Q: How can a nanobody grip a surface where charged side chains, which favor water, lie among hydrophobic ones, which favor burial? That is the problem at this site on a Campylobacteraceae methylated-DNA--protein-cysteine methyltransferase.

The target sequence is: MQKSYMKTPVGNLEIMADEIGIREINFTNNFINLDTKNTHIKKCIKELNEYFSGNLREFSVNLHIVATQFQRSVYEALLCIKYGKTATYGDIAKMINLPKSYRAVGNANSKNKIPIIIPCHRIVSQNSIGGYSGGIEIKKFLLDLESKFN

The starting nanobody is: QVQLQESGGGLVQAGGSLRLSCAASGRISIRYAMGWFRQAPGKEREFVAAIAMIFGSTYDADSVKGRFAISRDNAKNTVYLQMNSLKPEDTAVYYCAAARNALKVRIPEEYDYWGQGTQVTVSS

A model of the two together, with the target as the first chain:
Amino acid sequence: MQKSYMKTPVGNLEIMADEIGIREINFTNNFINLDTKNTHIKKCIKELNEYFSGNLREFSVNLHIVATQFQRSVYEALLCIKYGKTATYGDIAKMINLPKSYRAVGNANSKNKIPIIIPCHRIVSQNSIGGYSGGIEIKKFLLDLESKFN
Amino acid sequence: QVQLQESGGGLVQAGGSLRLSCAASGRISIRYAMGWFRQAPGKEREFVAAIAMIFGSTYDADSVKGRFAISRDNAKNTVYLQMNSLKPEDTAVYYCAAARNALKVRIPEEYDYWGQGTQVTVSS
Repeated sequence: MQKSYMKTPVGNLEIMADEIGIREINFTNNFINLDTKNTHIKKCIKELNEYFSGNLREFSVNLHIVATQFQRSVYEALLCIKYGKTATYGDIAKMINLPKSYRAVGNANSKNKIPIIIPCHRIVSQNSIGGYSGGIEIKKFLLDLESKFN
Repeated sequence: QVQLQESGGGLVQAGGSLRLSCAASGRISIRYAMGWFRQAPGKEREFVAAIAMIFGSTYDADSVKGRFAISRDNAKNTVYLQMNSLKPEDTAVYYCAAARNALKVRIPEEYDYWGQGTQVTVSS
């Protein structure tokens, strides 16, 4: 397991990867200037820089996620929400053909280990922006960024 | 815009093996699926195998189970179909395809990008 840090407009990100792909992205107050030889981390940092500059719509960096079958279906559906668009928990539940599973969708969304790239920030409540694991201010920033460049 | 180019087809004896390659030009999003379909003369295009890009999950048609394997090269925009224990009924044009999501990988109508196809001929 290798890791590196990057500075972004939403604070520092810790990026963790193995030889297969990105394992985790964490919001953190820490920063250590680490040289990395991991090509997945290098590509991840490049794509995140492009994303925060408004120049990226689709991520292509390899991921290595350990997830249940239900979690996998939720994350696949999240990726179908286009840049600059949002969906409700109910919308995702419908997309995975389990229309009454919206609470479980919310739980799977909150356990997303790779935020931004798997766009859990694009799920909102019917009447509000809703919560976010990294905090509502980061969620607002990401949604505003995507709206501005959409 | 994704462009797909198949290679590796040809003539092979029954019981033999071939490895097909599909090179993609352009960015392949993690939300995509890549797949192989085949079409014999006078028949409908049928699903062979697919791989979902986000998790690397693979899917096979029952007719090729245990004989064919789809894989990808993480460093390249390339997907492979390893075909073993080939039979005359595997003779077809094989198409590489890409779908913009991995929700229904077995359904050809869900694939937005198609290659030109490569001929595989299995002689008895």

A: It needs polar partners for the former and a close fit to the latter. All structures and binding outcomes here are computed, not measured. Each design is built on and compared with the best so far, called the reference. Numbering runs sequentially along each chain, not by an antibody scheme.

Q: With S29Y in CDR1 and F55N in CDR2, would the binder hold on more firmly?

A: No, far less firmly, the model predicts. S29 hydrogen-bonds to target E58, and F55 rests against target I65, R72, Y75 and E76. Losing that ring may be costly, but the variant has no reliable placement, and neither change is isolated.

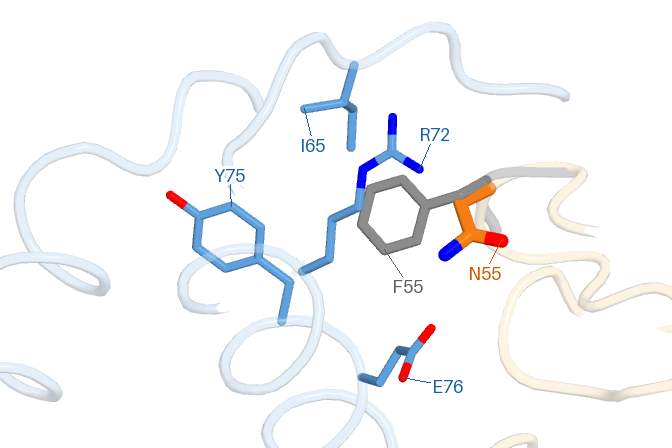
F55N overlaid on the earlier pose, with the old side chain gray, the new orange, and target I65, R72, Y75 and E76 blue. Here and below, any dashes link polar atoms that lie close in one sampled model; the description keeps to bonds found in a majority of the models.

Q: Can N101F, in CDR3, out-bind the reference?

A: No, it is predicted to fall far short. N101 lies against target C80. A rigid ring may fit poorly there, though no dependable pose emerges to show it.

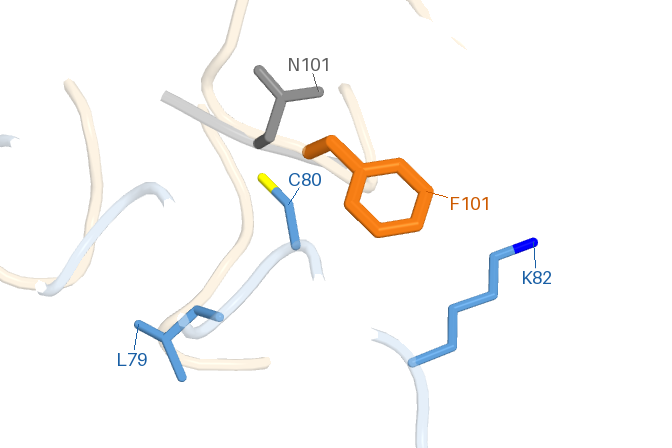
N101F with target L79, C80 and K82.

Q: What is the expected effect of S29A?

A: Essentially none, so it is not kept. Alanine loses the hydrogen bond to target E58 but still touches it, suggesting the hydroxyl is dispensable.

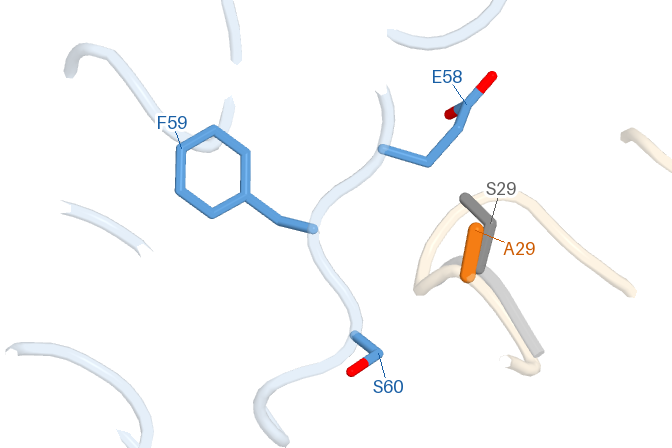
S29A with target E58, F59 and S60.

Q: Would S57I in CDR2 with L103A in CDR3 tighten the hold?

A: No, the predicted hold is much weaker. Isoleucine cannot make S57's hydrogen bond to target R72, and alanine offers target C80 less surface than leucine. The pose is unresolved, and either could be responsible.

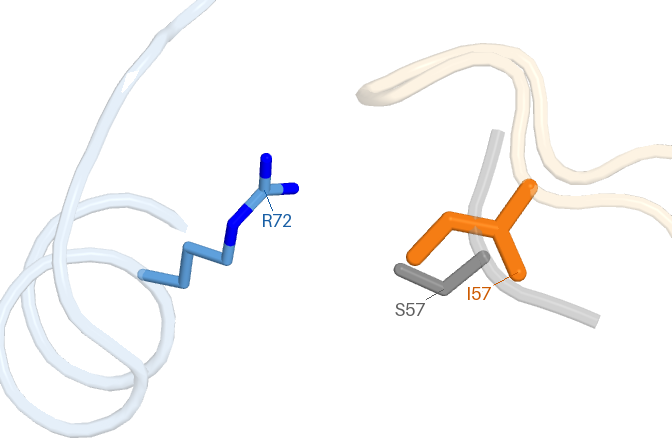
S57I with target R72.

Q: Can I30F in CDR1, with S57G, beat the reference?

A: No, it falls far behind in the model. I30 makes a backbone-to-backbone hydrogen bond with target F59 and nestles against target S60, L63 and L79. A ring might crowd that spot, while glycine removes S57's hydroxyl, but there is no trustworthy pose to distinguish these explanations.

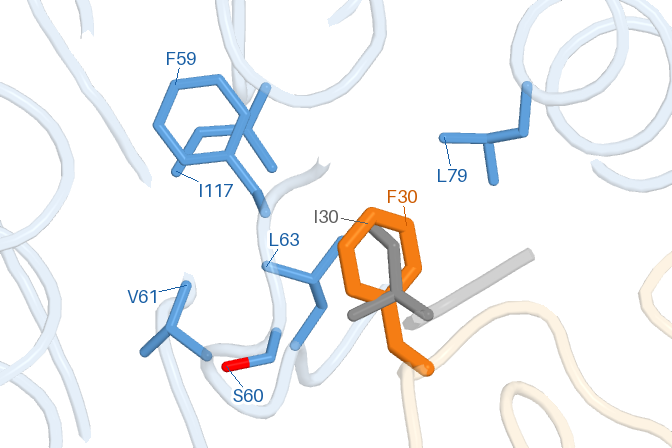
I30F with target F59, S60, L63 and L79.

Q: What should A52K, in CDR2, do to binding?

A: It is expected to enhance binding and becomes the reference. Alanine scarcely reaches target E76, whereas lysine lies against it and forms a salt bridge. Binder I54 also gains contact with target Y75, though binder R27 loses its hydrogen bond to target S60. Filling the space beside target E76 plausibly helps.

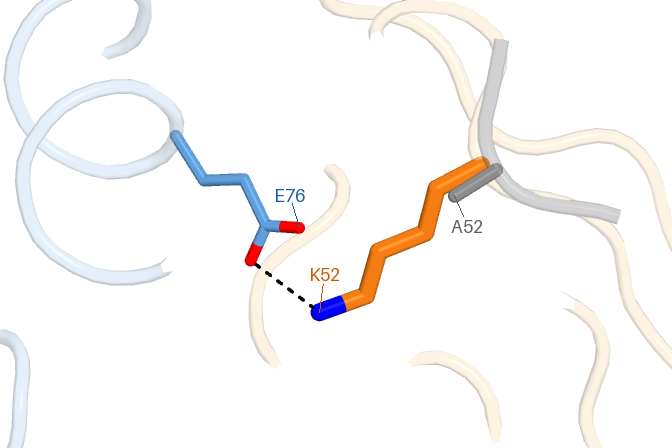
A52K with target E76.

Q: Would I30R and R31H, both in CDR1, give a firmer grip?

A: No, a far looser one is predicted. R30 hydrogen-bonds to target N62 but gives up the backbone bond to target F59 and contact with target L79. H31 still touches target E58 and L79, without arginine's salt bridge. Disturbing I30's hydrophobic seat is a plausible cause, though not an isolated one.

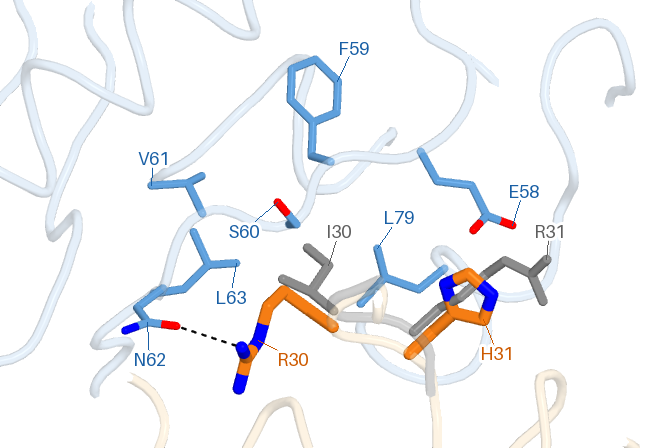
I30R and R31H with target E58, F59, N62 and L79.

Q: Can I28Y, in CDR1, out-bind the reference?

A: No, its computed binding is far weaker. Isoleucine only grazes target S60, and tyrosine only grazes target F59 and S60. Elsewhere, binder R27 and I54 lose packing against target S60 and Y75, respectively. These shifts hardly explain so large a drop.

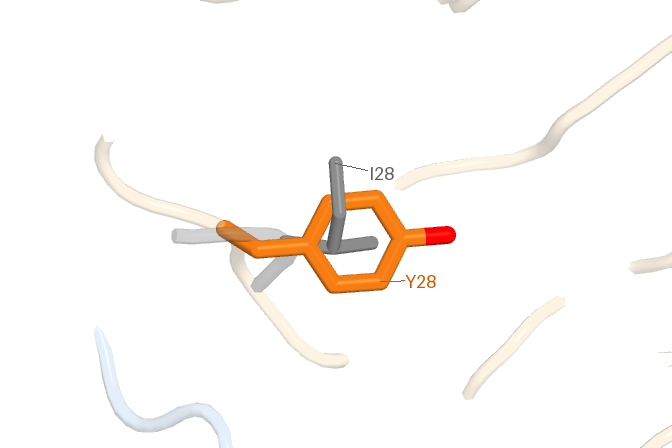
I28Y, with no target residue near enough to draw.

Q: What is expected from R31L with F55Y?

A: Greatly diminished binding. Leucine cannot keep R31's salt bridge to target E58, and tyrosine adds a hydroxyl where F55 fits against target I65 and Y75. The variant cannot be placed with confidence, so the cause remains open.

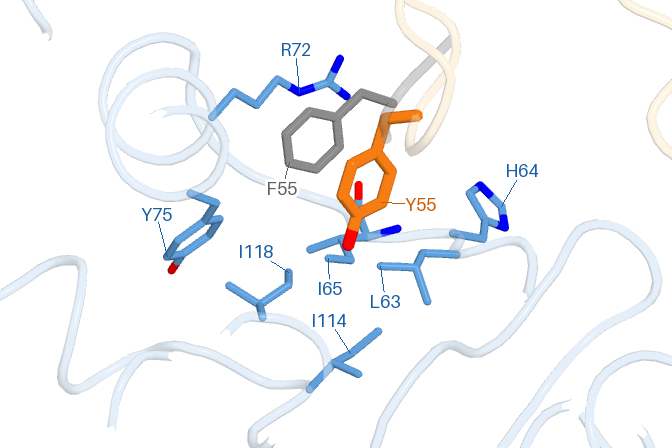
F55Y overlaid on the earlier pose, with target I65, R72, Y75 and I118.

Q: Would R31N with L103G hold the target more firmly?

A: No, less firmly, by prediction. N31 stays against target E58 and L79 without the salt bridge, and G103 nearly loses touch with target C80. Nearby contacts shift too, with binder I30 leaving target L63, so neither change alone takes the blame.

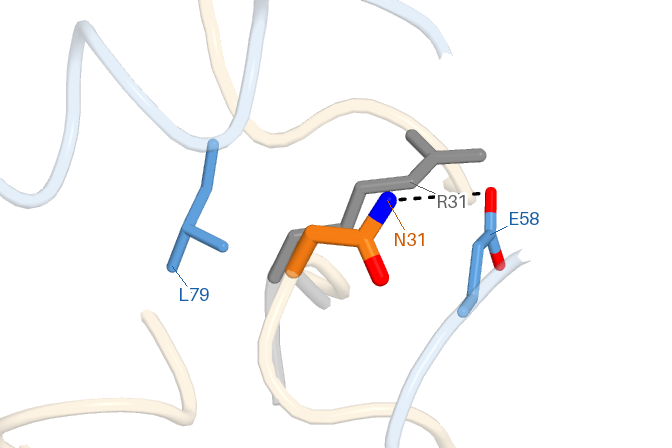
R31N with target E58 and L79.

Q: Can K52R outdo the reference?

A: No, it is predicted to fall short. Arginine keeps both the packing and the salt bridge with target E76, so charge alone seems insufficient. Its broader tip may shift the binder, whose R27 loses a salt bridge to target E50 and whose I54 trades target Y75 for E76.

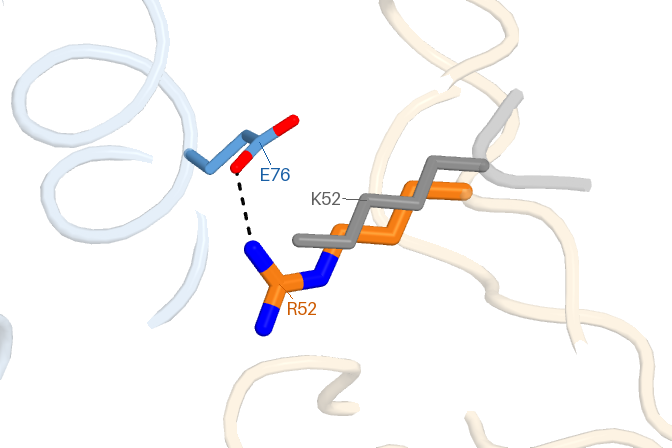
K52R with target E76.

Q: How should R31N with N101G affect binding?

A: No real effect is expected, and the reference stands. N31 loses the salt bridge to target E58 but hydrogen-bonds to target L79's backbone, while position 101 only brushes target C80 either way. Binder R100 now pairs with target E58, perhaps offsetting lost CDR1 contacts with target F59.

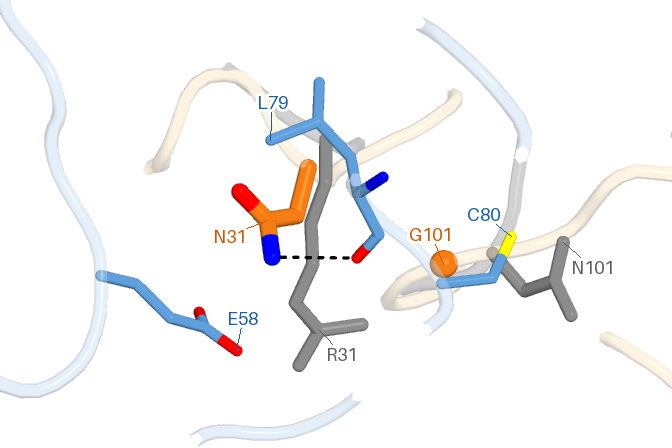
R31N and N101G with target E58, L79 and C80.

Q: Would S29A together with R31N strengthen the hold?

A: Yes, the predicted hold is firmer, and both join K52 in the reference. A29 gives up hydrogen bonds to target E58 and F59. N31 replaces the salt bridge to target E58 with a hydrogen bond, and binder Y32 adds another. Since S29A alone ties on the starting design, and R31N ties or loses with other partners, the benefit may depend on the combination.

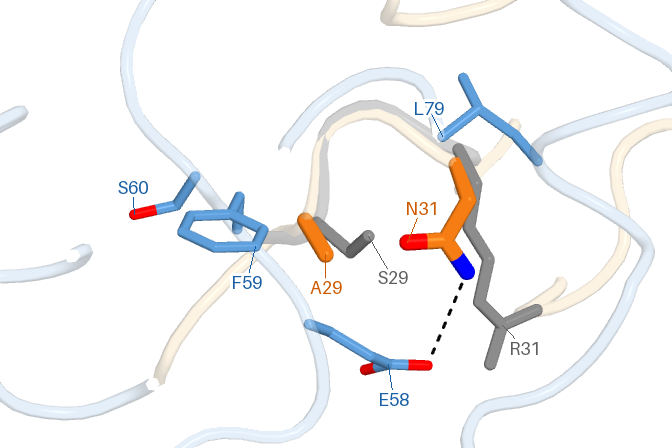
S29A and R31N with target E58, F59, S60 and L79.

Q: Can N31Y out-bind this reference?

A: No, it falls far short in the prediction. Tyrosine still hydrogen-bonds to target E58 and touches target L79, but binder Y32 and I54 lose packing against target E58 and I118, respectively. The ring may unsettle the surrounding fit.

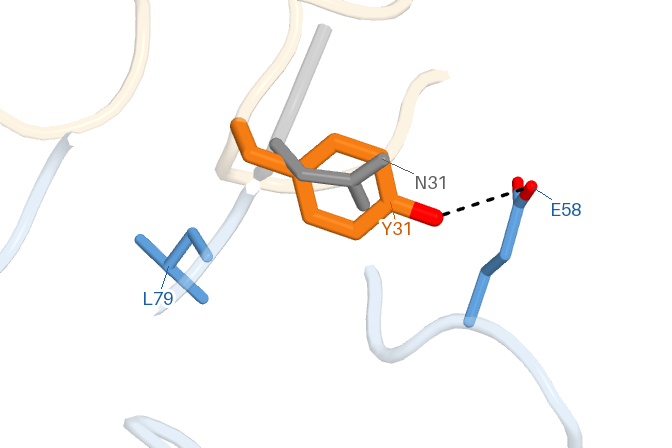
N31Y with target E58 and L79.

Q: What is the expected effect of N101K with L103W?

A: About none, so neither is kept. K101 touches target C80 as asparagine does, and W103 extends leucine's contact with target M95 to target C80 and I96. Covering more surface here brings no evident reward.

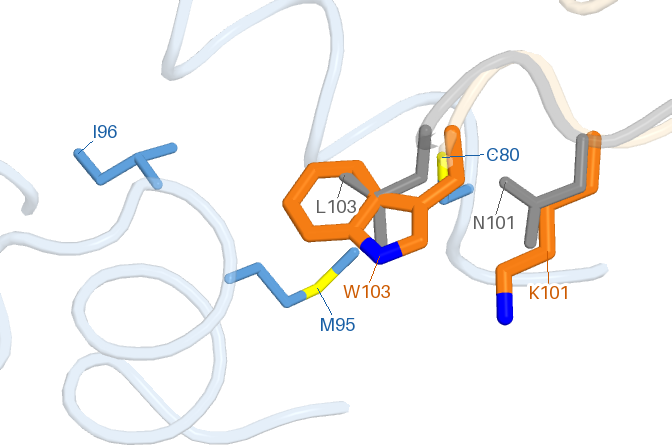
L103W and N101K with target C80, M95 and I96.

Q: Would K52H with F55Q grip more firmly?

A: No, far less firmly in the model. Histidine is shorter than lysine and mostly neutral beside target E76, while glutamine removes the ring lying against target I65 and Y75. No reliable pose is found, and either change could contribute.

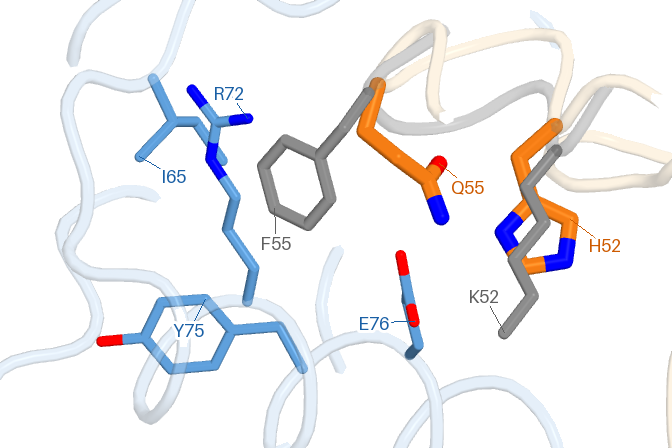
F55Q and K52H overlaid on the earlier pose, with target I65, R72, Y75 and E76.

Q: Can K52L, with A102S in CDR3, beat the reference?

A: Yes, it is predicted to, and both are kept. L52 lies against target E76 without a salt bridge, suggesting that fit can substitute for charge. S102, like alanine, hardly meets target C80. However, binder N101 gains a hydrogen bond to target L79's backbone and contact with target K82, and binder S57 bonds to target E76. Neither change can take sole credit.

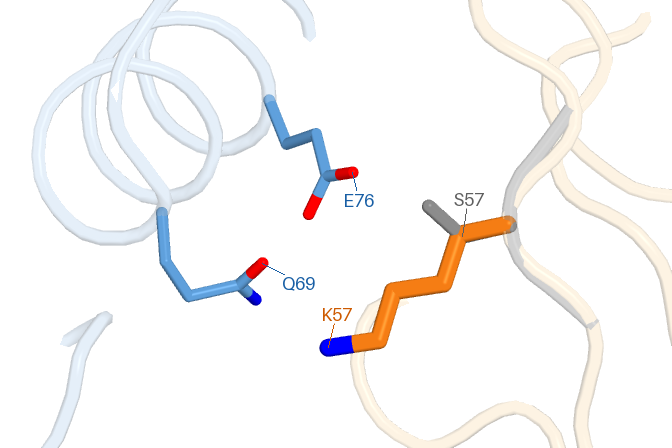
S57K with target Q69 and E76.

Q: Taking the reference as it stands before K52L and A102S, what is expected from N31I with S57K?

A: Much weaker binding, so neither is kept. Isoleucine cannot make N31's hydrogen bond to target E58, and lysine adds length and charge where S57 only skims target E76. The pose is too uncertain to separate these effects.

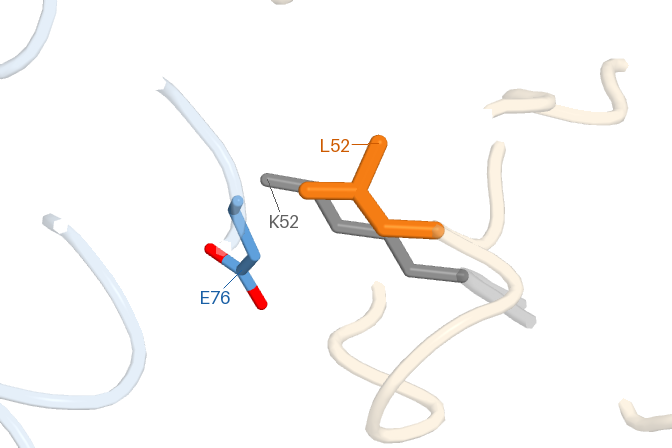
K52L with target E76.

Q: Which design is best overall?

A: The one carrying S29A, R31N, A52L and A102S. Its interface is confidently modelled, and its predicted binding is far better than the starting nanobody's.

Its sequence is: QVQLQESGGGLVQAGGSLRLSCAASGRIAINYAMGWFRQAPGKEREFVAAILMIFGSTYDADSVKGRFAISRDNAKNTVYLQMNSLKPEDTAVYYCAAARNSLKVRIPEEYDYWGQGTQVTVSS

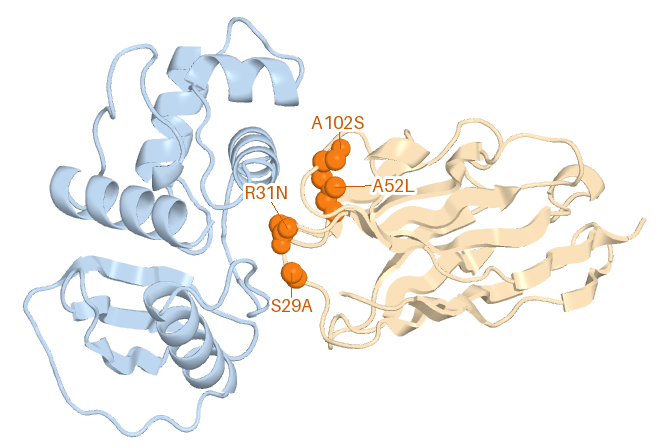
The final complex, with the target pale blue, the binder pale orange and the changed side chains as orange spheres.

Q: What does this target want from a binder?

A: The predictions favor a hydrophobic center with polar edges. Binder I30 meets target F59 and L79, binder I54 meets target L79 and I118, and binder F55 lies against target I65, R72, Y75 and E76. Around target E58, they favor small A29 with the neutral hydrogen-bond donors N31 and Y32. Beside target E76, position 52 seems to need reach and fit, from lysine or, alongside S102, leucine, with S57 supplying a hydrogen bond. Binder N101 and L103 cover target C80.

They disfavor tyrosine at binder positions 28 and 31, phenylalanine at 101, and arginine in place of lysine at 52. Every design replacing I30, F55 or S57 also fares far worse, although always with a second change, so the predictions cautiously favor keeping all three.